Interviewer: What is the target, and where is its site?

Designer: It is an Hpt domain-containing protein from Tateyamaria, possibly just one domain. The site is largely helical, mixing hydrophobic and charged side chains. All structures and outcomes here are computed, so experiments could disagree.

Interviewer: The target sequence is: MAIDHDALKKLLDIVGGDPEDLAEFIEDFIEIAPNLVAEMRDGSSAADWEKVRIAAHTLKSNAKDLGAPDLSELSKALEDQCKTGNTAESVVLIDQIAAQTTAATAGLSEIDPATL

The starting binder, a nanobody numbered sequentially rather than by an antibody scheme, is: QVQLVESGGGSVQAGGSLRLSCAASGTISIIKAMGWFRQAPGKEREGVAALITSDGKTYYADSVKGRFTVSLDNAKNTVYLQMNSLKPEDTALYYCAAILMRSANGLKPDYADYWGQGTQVTVSA

Structure prediction before any mutation:
Amino acid sequence: MAIDHDALKKLLDIVGGDPEDLAEFIEDFIEIAPNLVAEMRDGSSAADWEKVRIAAHTLKSNAKDLGAPDLSELSKALEDQCKTGNTAESVVLIDQIAAQTTAATAGLSEIDPATL
Amino acid sequence: QVQLVESGGGSVQAGGSLRLSCAASGTISIIKAMGWFRQAPGKEREGVAALITSDGKTYYADSVKGRFTVSLDNAKNTVYLQMNSLKPEDTALYYCAAILMRSANGLKPDYADYWGQGTQVTVSA
């Protein structure tokens, strides 16, 4: 729900302090993150757990940098389930990830990188 | 699925040059950045250089700025690392990595989604 503005400030510094570069990372996340959730659902339905693992890994790393730590933690949990084969609860976790993805993208869409 | 194959490693004396290649194959349209990483014996894997595939923007670790250049040949789906003015401390196993989302943090190993198997670079004093 709440976006961690300190994480965004750190990412802004990493990209050289240019708010337009940060805006592009935010826009890429908003565009791609729902597709990652779709990959998780498709992979889970097909028992293709490597597909699910890669999507979870990607979302975990990018959500952390963009100030969505709850989404990052859920994504890490799903990645770990795929690595260990303990996937019985994966559908519930994917539903939680989907909800948090919607919340994170909505929160990020309200951020003006120039005012950080 | 993405496969990455590195080549070009070898032994060289300090001050010398090497050029590493990483050929990408498979579902390469999903790759947003490619990076080079290295791991010296007893050390953690660290980022060396990264390139954003859409616009060619590059990022370098401070330890290699001015000596290493990363570049991309879109026609061959191959990323290169030109390493000049090599030092013994550059000795390491060098890995190519693919990153599925754009990130300036492409120099952190945790963000790489696919890895090659590595190519050895050894720099003698």
């Amino acid at each position: 729900m709440a976006i961690d503005h300190d994480a965004l400030k750190k990412l802004l510094d990493i990209v050289g302090g240019d708010p337009e570069d940060l805006a592009e990372f935010i826009e890429d996340f908003i565009e791609i993150a729902p597709n990652l959730v779709a990959e998780m659902r498709d992979g889970s339905s097909a028992a293709d757990w490597e597909k699910v693992r890669i999507a979870a890994h990607t979302l975990k790393s990018n959500a952390k940098d963009l100030g969505a730590p709850d989404l990052s933690e859920l994504s890490k949990a799903l990645e770990d389930q795929c690595k260990t084969g303990n996937t019985a609860e994966s559908v519930v976790l994917i539903d939680q990830i989907a909800a948090q993805t919607t919340a994170a993208t909505a929160g990020l869409s309200e951020i003006d990188p120039a005012t950080l | 699925q993405v496969q990455l194959v590195e080549s070009g490693g070898g032994s060289v004396q300090a001050g010398g040059s090497l050029r590493l290649s990483c050929a990408a194959s498979g579902t390469i349209s999903i790759i947003k950045a490619m990076g080079w990483f290295r791991q010296a014996p007893g050390k953690e894997r660290e980022g060396v250089a990264a390139l954003i595939t859409s616009d060619g923007k590059t990022y370098y670790a401070d330890s290699v700025k001015g000596r290493f250049t990363v570049s991309l040949d879109n026609a061959k789906n191959t990323v290169y690392l030109q390493m000049n003015s090599l030092k013994p401390e550059d000795t390491a196993l060098y890995y190519c990595a693919a990153i599925l989302m754009r990130s300036a943090n492409g120099l952190k190993p945790d963000y790489a989604d696919y890895w090659g198997q590595g190519t050895q670079v050894t720099v003698s004093a």

What do R102N and A104P do in the binder's CDR3 loop?

Designer: This mutant ranks far better and becomes the current lead. The starting design has no reliable pose, whereas now Asn102 rests against target Phe25, and Pro104 nestles among target Leu11, Ile14, Val15 and Phe25. Proline's compact ring plausibly suits that hydrophobic patch, though neither mutation can be credited alone.

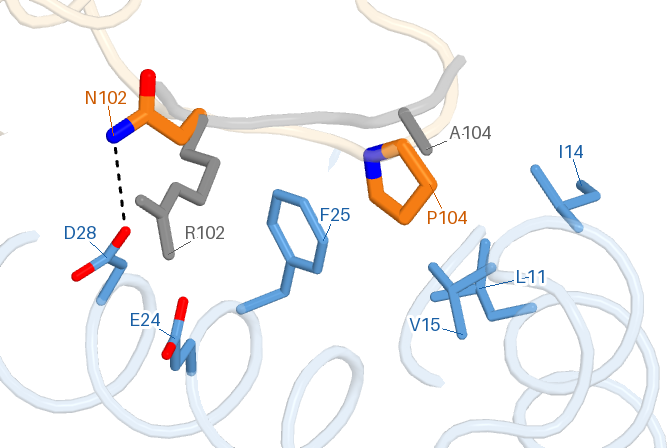
R102N and A104P, old side chains in gray and new in orange, with target Leu11, Ile14, Val15, Glu24, Phe25 and Asp28 in blue. In every panel, a dashed line is a polar contact in that particular model; the discussion ignores those that don't recur across predictions.

Interviewer: What about K57R in CDR2?

Designer: It is predicted to be tolerated, ranking about the same, and is not kept. Lys57 has no consistent partner, while arginine forms a salt bridge with target Glu24. Perhaps competition from water offsets the attraction.

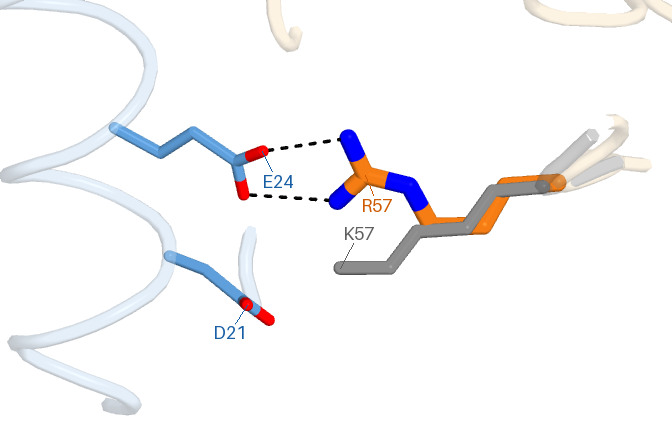
K57R with target Asp21 and Glu24.

Interviewer: And N102D?

Designer: Computed binding goes down sharply, so Asn102 stays. Asparagine lies against target Phe25, but with aspartate no dependable pose emerges. The negative charge may be repelled by nearby target Asp28.

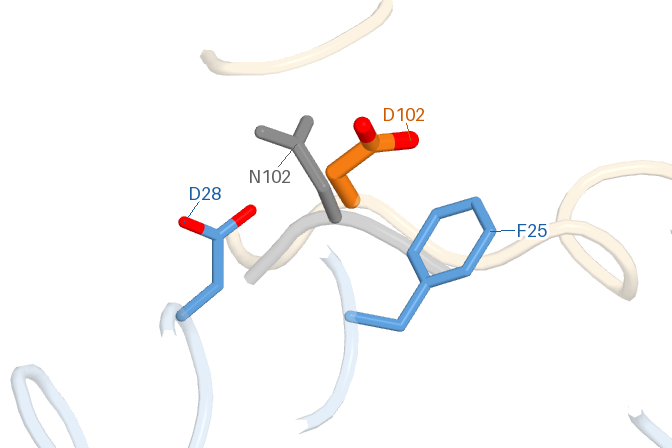
N102D with target Phe25 and Asp28.

Interviewer: How does I30T in CDR1 fare?

Designer: It outperforms the current lead in silico and is carried forward. Neither side chain steadily touches the target, and binder Tyr111 loses a hydrogen bond to the backbone of target Ser61. The contacts don't explain the gain.

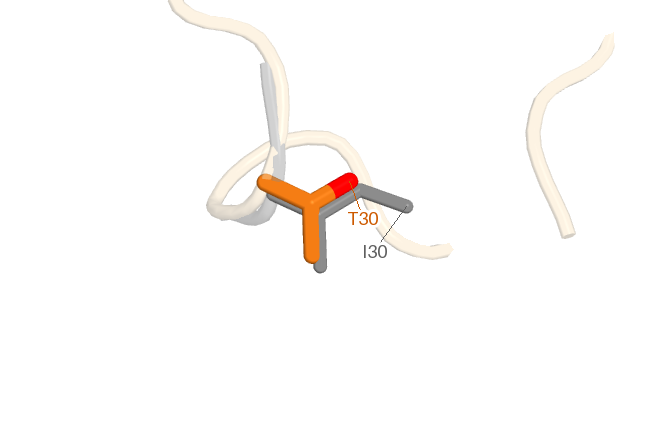
I30T, with no target residue close enough to draw.

Interviewer: What happens with Y114I in CDR3?

Designer: The mutant ranks far worse and is dropped. Both residues lean on target Ile54, so the cause is unclear. Tyrosine's broad ring may cover it better than a branched chain does.

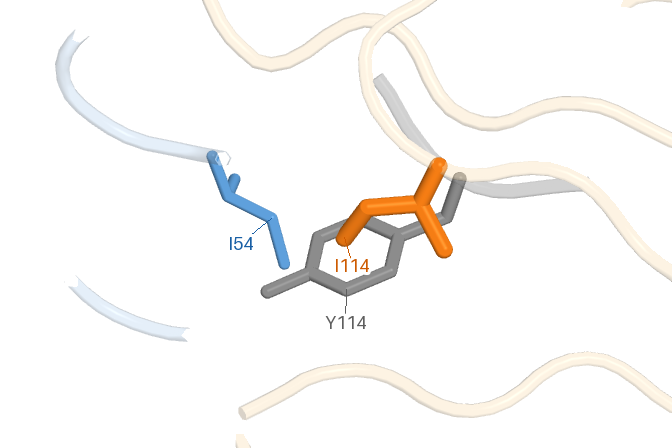
Y114I with target Ile54.

Interviewer: What about D55N in CDR2 with N102I, N105F and D110E in CDR3?

Designer: Together they are predicted to be very damaging, and none is kept. Binder position 55 still lacks a partner, 102 still meets target Phe25, and 110 keeps its backbone hydrogen bonds to target His57 and Ser61. Phe105 trades asparagine's hydrogen bond to target Asp65 for packing against Leu11, Ile14 and Asp65. Covering a carboxylate with a nonpolar ring could be costly, but any of the four might contribute.

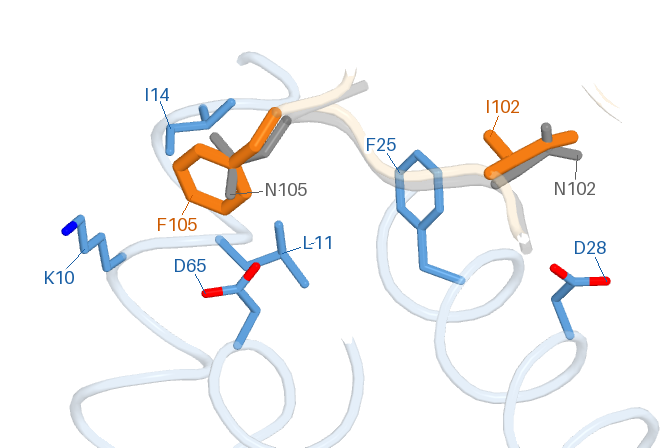
N105F and N102I with target Lys10, Leu11, Ile14, Phe25, Asp28 and Asp65.

Interviewer: How does K57R do with binder Thr30 in place?

Designer: Computed binding is essentially unchanged, so the current lead stands. Arginine again pairs with target Glu24 where lysine has no steady partner. An extra salt bridge need not improve a design.

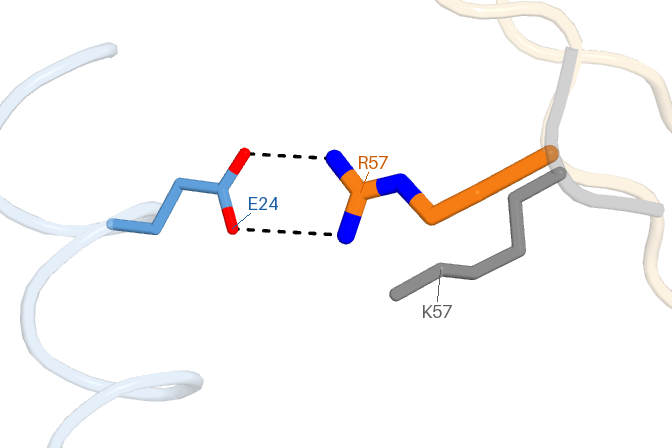
K57R with target Glu24.

Interviewer: And N102M?

Designer: It underperforms badly in silico and is set aside. Methionine keeps the contact with target Phe25, and its backbone adds a hydrogen bond to target Asp28. Those contacts don't account for the drop, though ordering a long, flexible side chain may carry a cost.

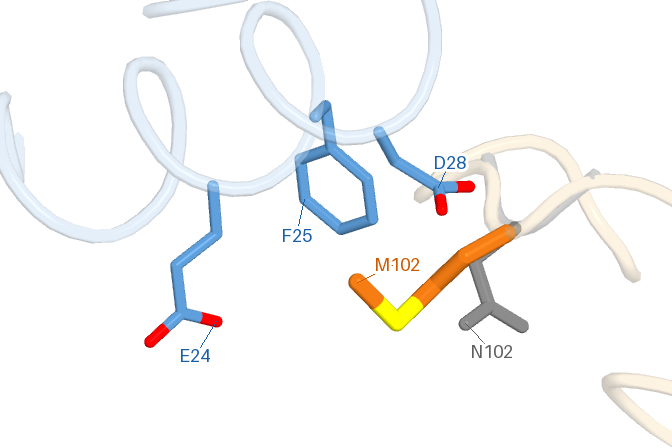
N102M with target Glu24, Phe25 and Asp28.

Interviewer: What does N102P do?

Designer: It is predicted to be advantageous and joins the current lead. Where asparagine meets target Phe25, proline sits against both Phe25 and Asp28. Its ring restricts the backbone, which may hold CDR3 in a suitable shape.

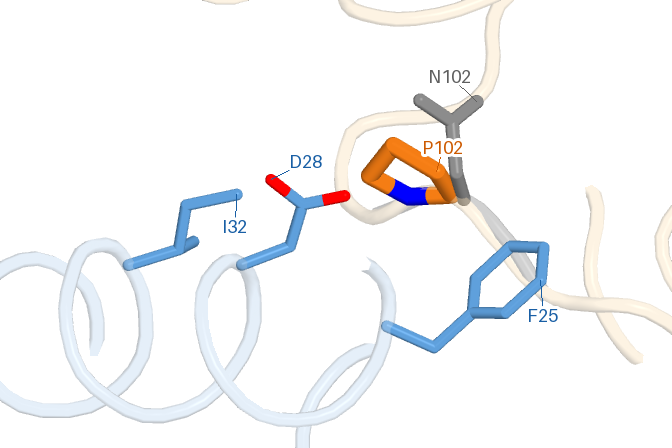
N102P with target Phe25, Asp28 and Ile32.

Interviewer: How about P104M?

Designer: This mutant ranks far worse, so Pro104 stays. Methionine keeps target Phe25 but loses Leu11, Ile14 and Val15. Binder Pro102 also leaves target Phe25, and binder Asn105 loses its hydrogen bond to target Asp65. Binder Lys108 gains a salt bridge with that aspartate, and binder Tyr111 meets target Asn62. The loop seems to settle differently, without recovering what it loses.

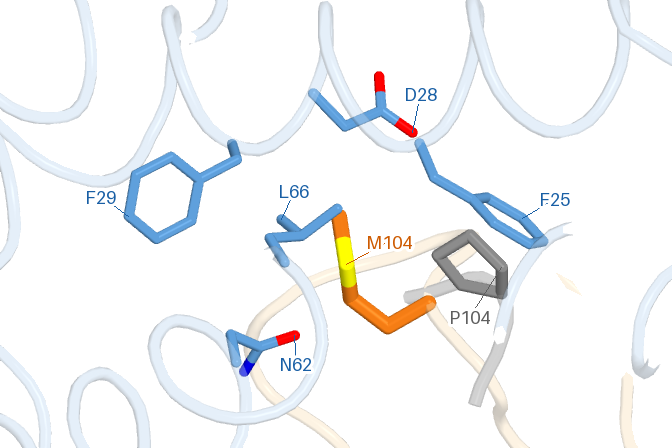
P104M, the old binder laid onto the new pose, with target Phe25, Asp28, Phe29, Asn62 and Leu66.

Interviewer: And N105M?

Designer: Computed binding goes down, and Asn105 is retained. Methionine gives up the hydrogen bond to target Asp65 to touch Leu11 and Ile14. Binder Pro104 loses target Ile14, while binder Tyr111 gains target Asn62. Hydrophobic contact appears a poor substitute for the polar bond here.

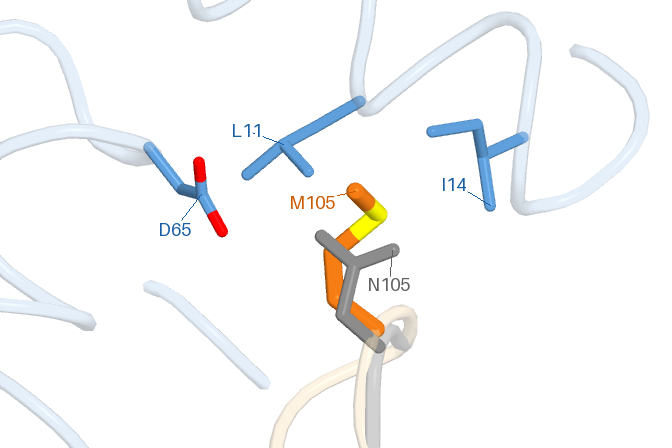
N105M with target Leu11, Ile14 and Asp65.

Interviewer: What comes of P104I with Y114D?

Designer: The pair is predicted to destabilize the complex greatly and is discarded. Pro104 covers the target's hydrophobic patch and Tyr114 its Ile54, but the mutant cannot be placed with confidence. Losing either ring could be responsible.

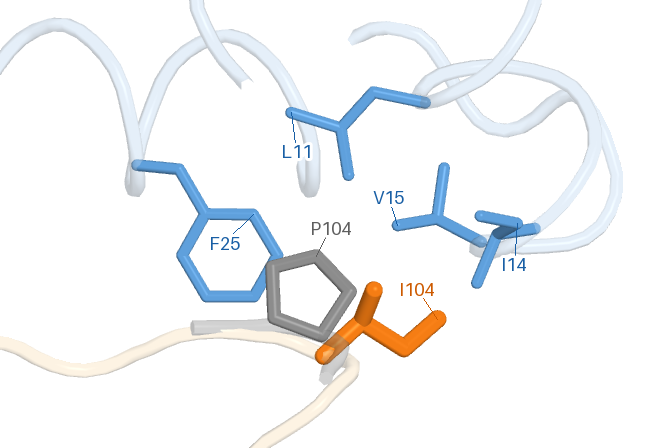
P104I with target Leu11, Ile14, Val15 and Phe25.

Interviewer: And P104L with D110T?

Designer: It ranks far worse, leaving the current lead unchanged. Pro104's packing and Asp110's backbone hydrogen bond to target His57 give way to an uncertain pose. The mutations aren't separated, but every replacement of Pro104 fits the idea that hydrophobicity alone is insufficient.

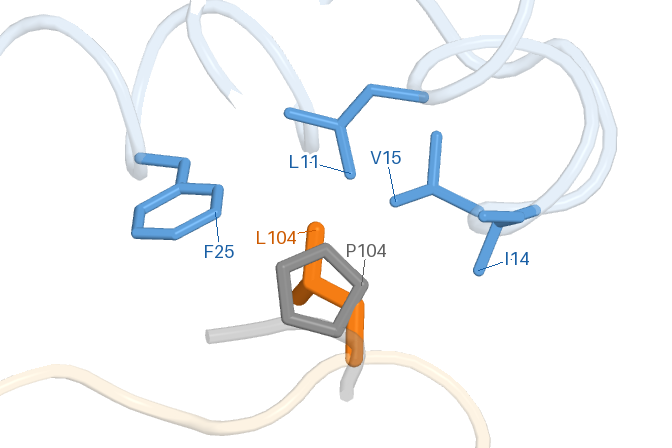
P104L with target Leu11, Ile14, Val15 and Phe25.

Interviewer: How does P102K fare?

Designer: It is predicted to be very damaging, so Pro102 stays. Like proline, lysine lies against target Phe25 and Asp28, and it adds a salt bridge with target Glu24 and a backbone hydrogen bond to Asp28. Binder Tyr111 regains its hydrogen bond to the backbone of target Ser61, while binder Gln1 loses target Lys51. The added bonds may not repay the loss of proline's rigidity.

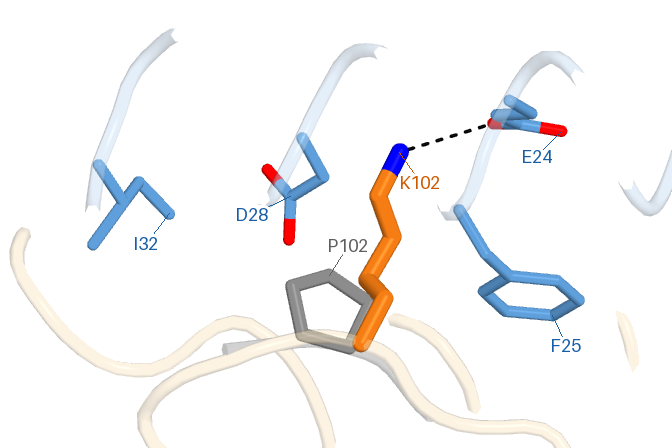
P102K with target Glu24, Phe25, Asp28 and Ile32.

Interviewer: What about K32R in CDR1, D55N and K57R in CDR2, and G106L in CDR3?

Designer: Computed binding goes up, and all four are kept. Arg32 rests on target Ile32, as lysine does. Position 55, previously without a partner, now grazes target Glu24, and Arg57 turns a glancing contact with target Asp21 into a salt bridge. Position 106 has no steady contact either way, while binder Ile52 gains target Phe25. Removing a negative charge near this acidic stretch may help, but no single mutation can take the credit.

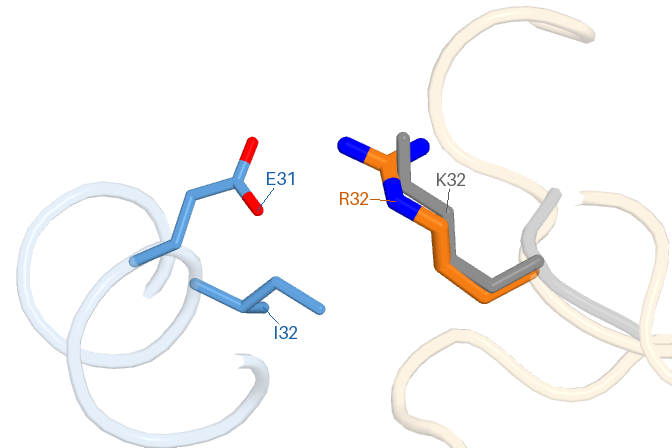
K32R with target Glu31 and Ile32.

Interviewer: Which design is best overall?

Designer: That last mutant, which ranks far better than the start and has a confidently predicted interface. It carries I30T, K32R, D55N, K57R, R102P, A104P and G106L.

Its sequence is: QVQLVESGGGSVQAGGSLRLSCAASGTISTIRAMGWFRQAPGKEREGVAALITSNGRTYYADSVKGRFTVSLDNAKNTVYLQMNSLKPEDTALYYCAAILMPSPNLLKPDYADYWGQGTQVTVSA

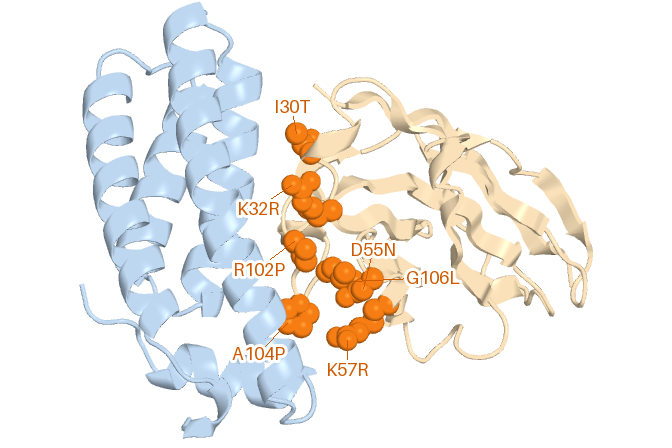
The whole final complex, target in pale blue and binder in pale orange, with side chains that differ from the start as orange spheres.

Interviewer: What does this target want from a binder?

Designer: The predictions favor an interface carried by CDR3, with compact, rigid prolines at 102, against target Phe25 and Asp28, and at 104, among target Leu11, Ile14, Val15 and Phe25. They also favor a polar Asn105 for target Asp65 and an aromatic Tyr114 on target Ile54.

In the modelled complex, binder Met101 covers target Phe29, Ile32 and Asn62. Hydrogen bonds link binder Asp110's backbone to target His57, binder Tyr111 to target Asp65, and binder Asp113 to target His57 and Thr58. From the other loops, binder Arg32, Ile52 and Arg57 meet target Ile32, Phe25 and Asp21, respectively.

The predictions argue against charged or long, flexible side chains at binder position 102, larger hydrophobic ones at 104, nonpolar ones at 105, and losing the ring at 114. Here, a well-fitting loop seems to count for more than extra salt bridges.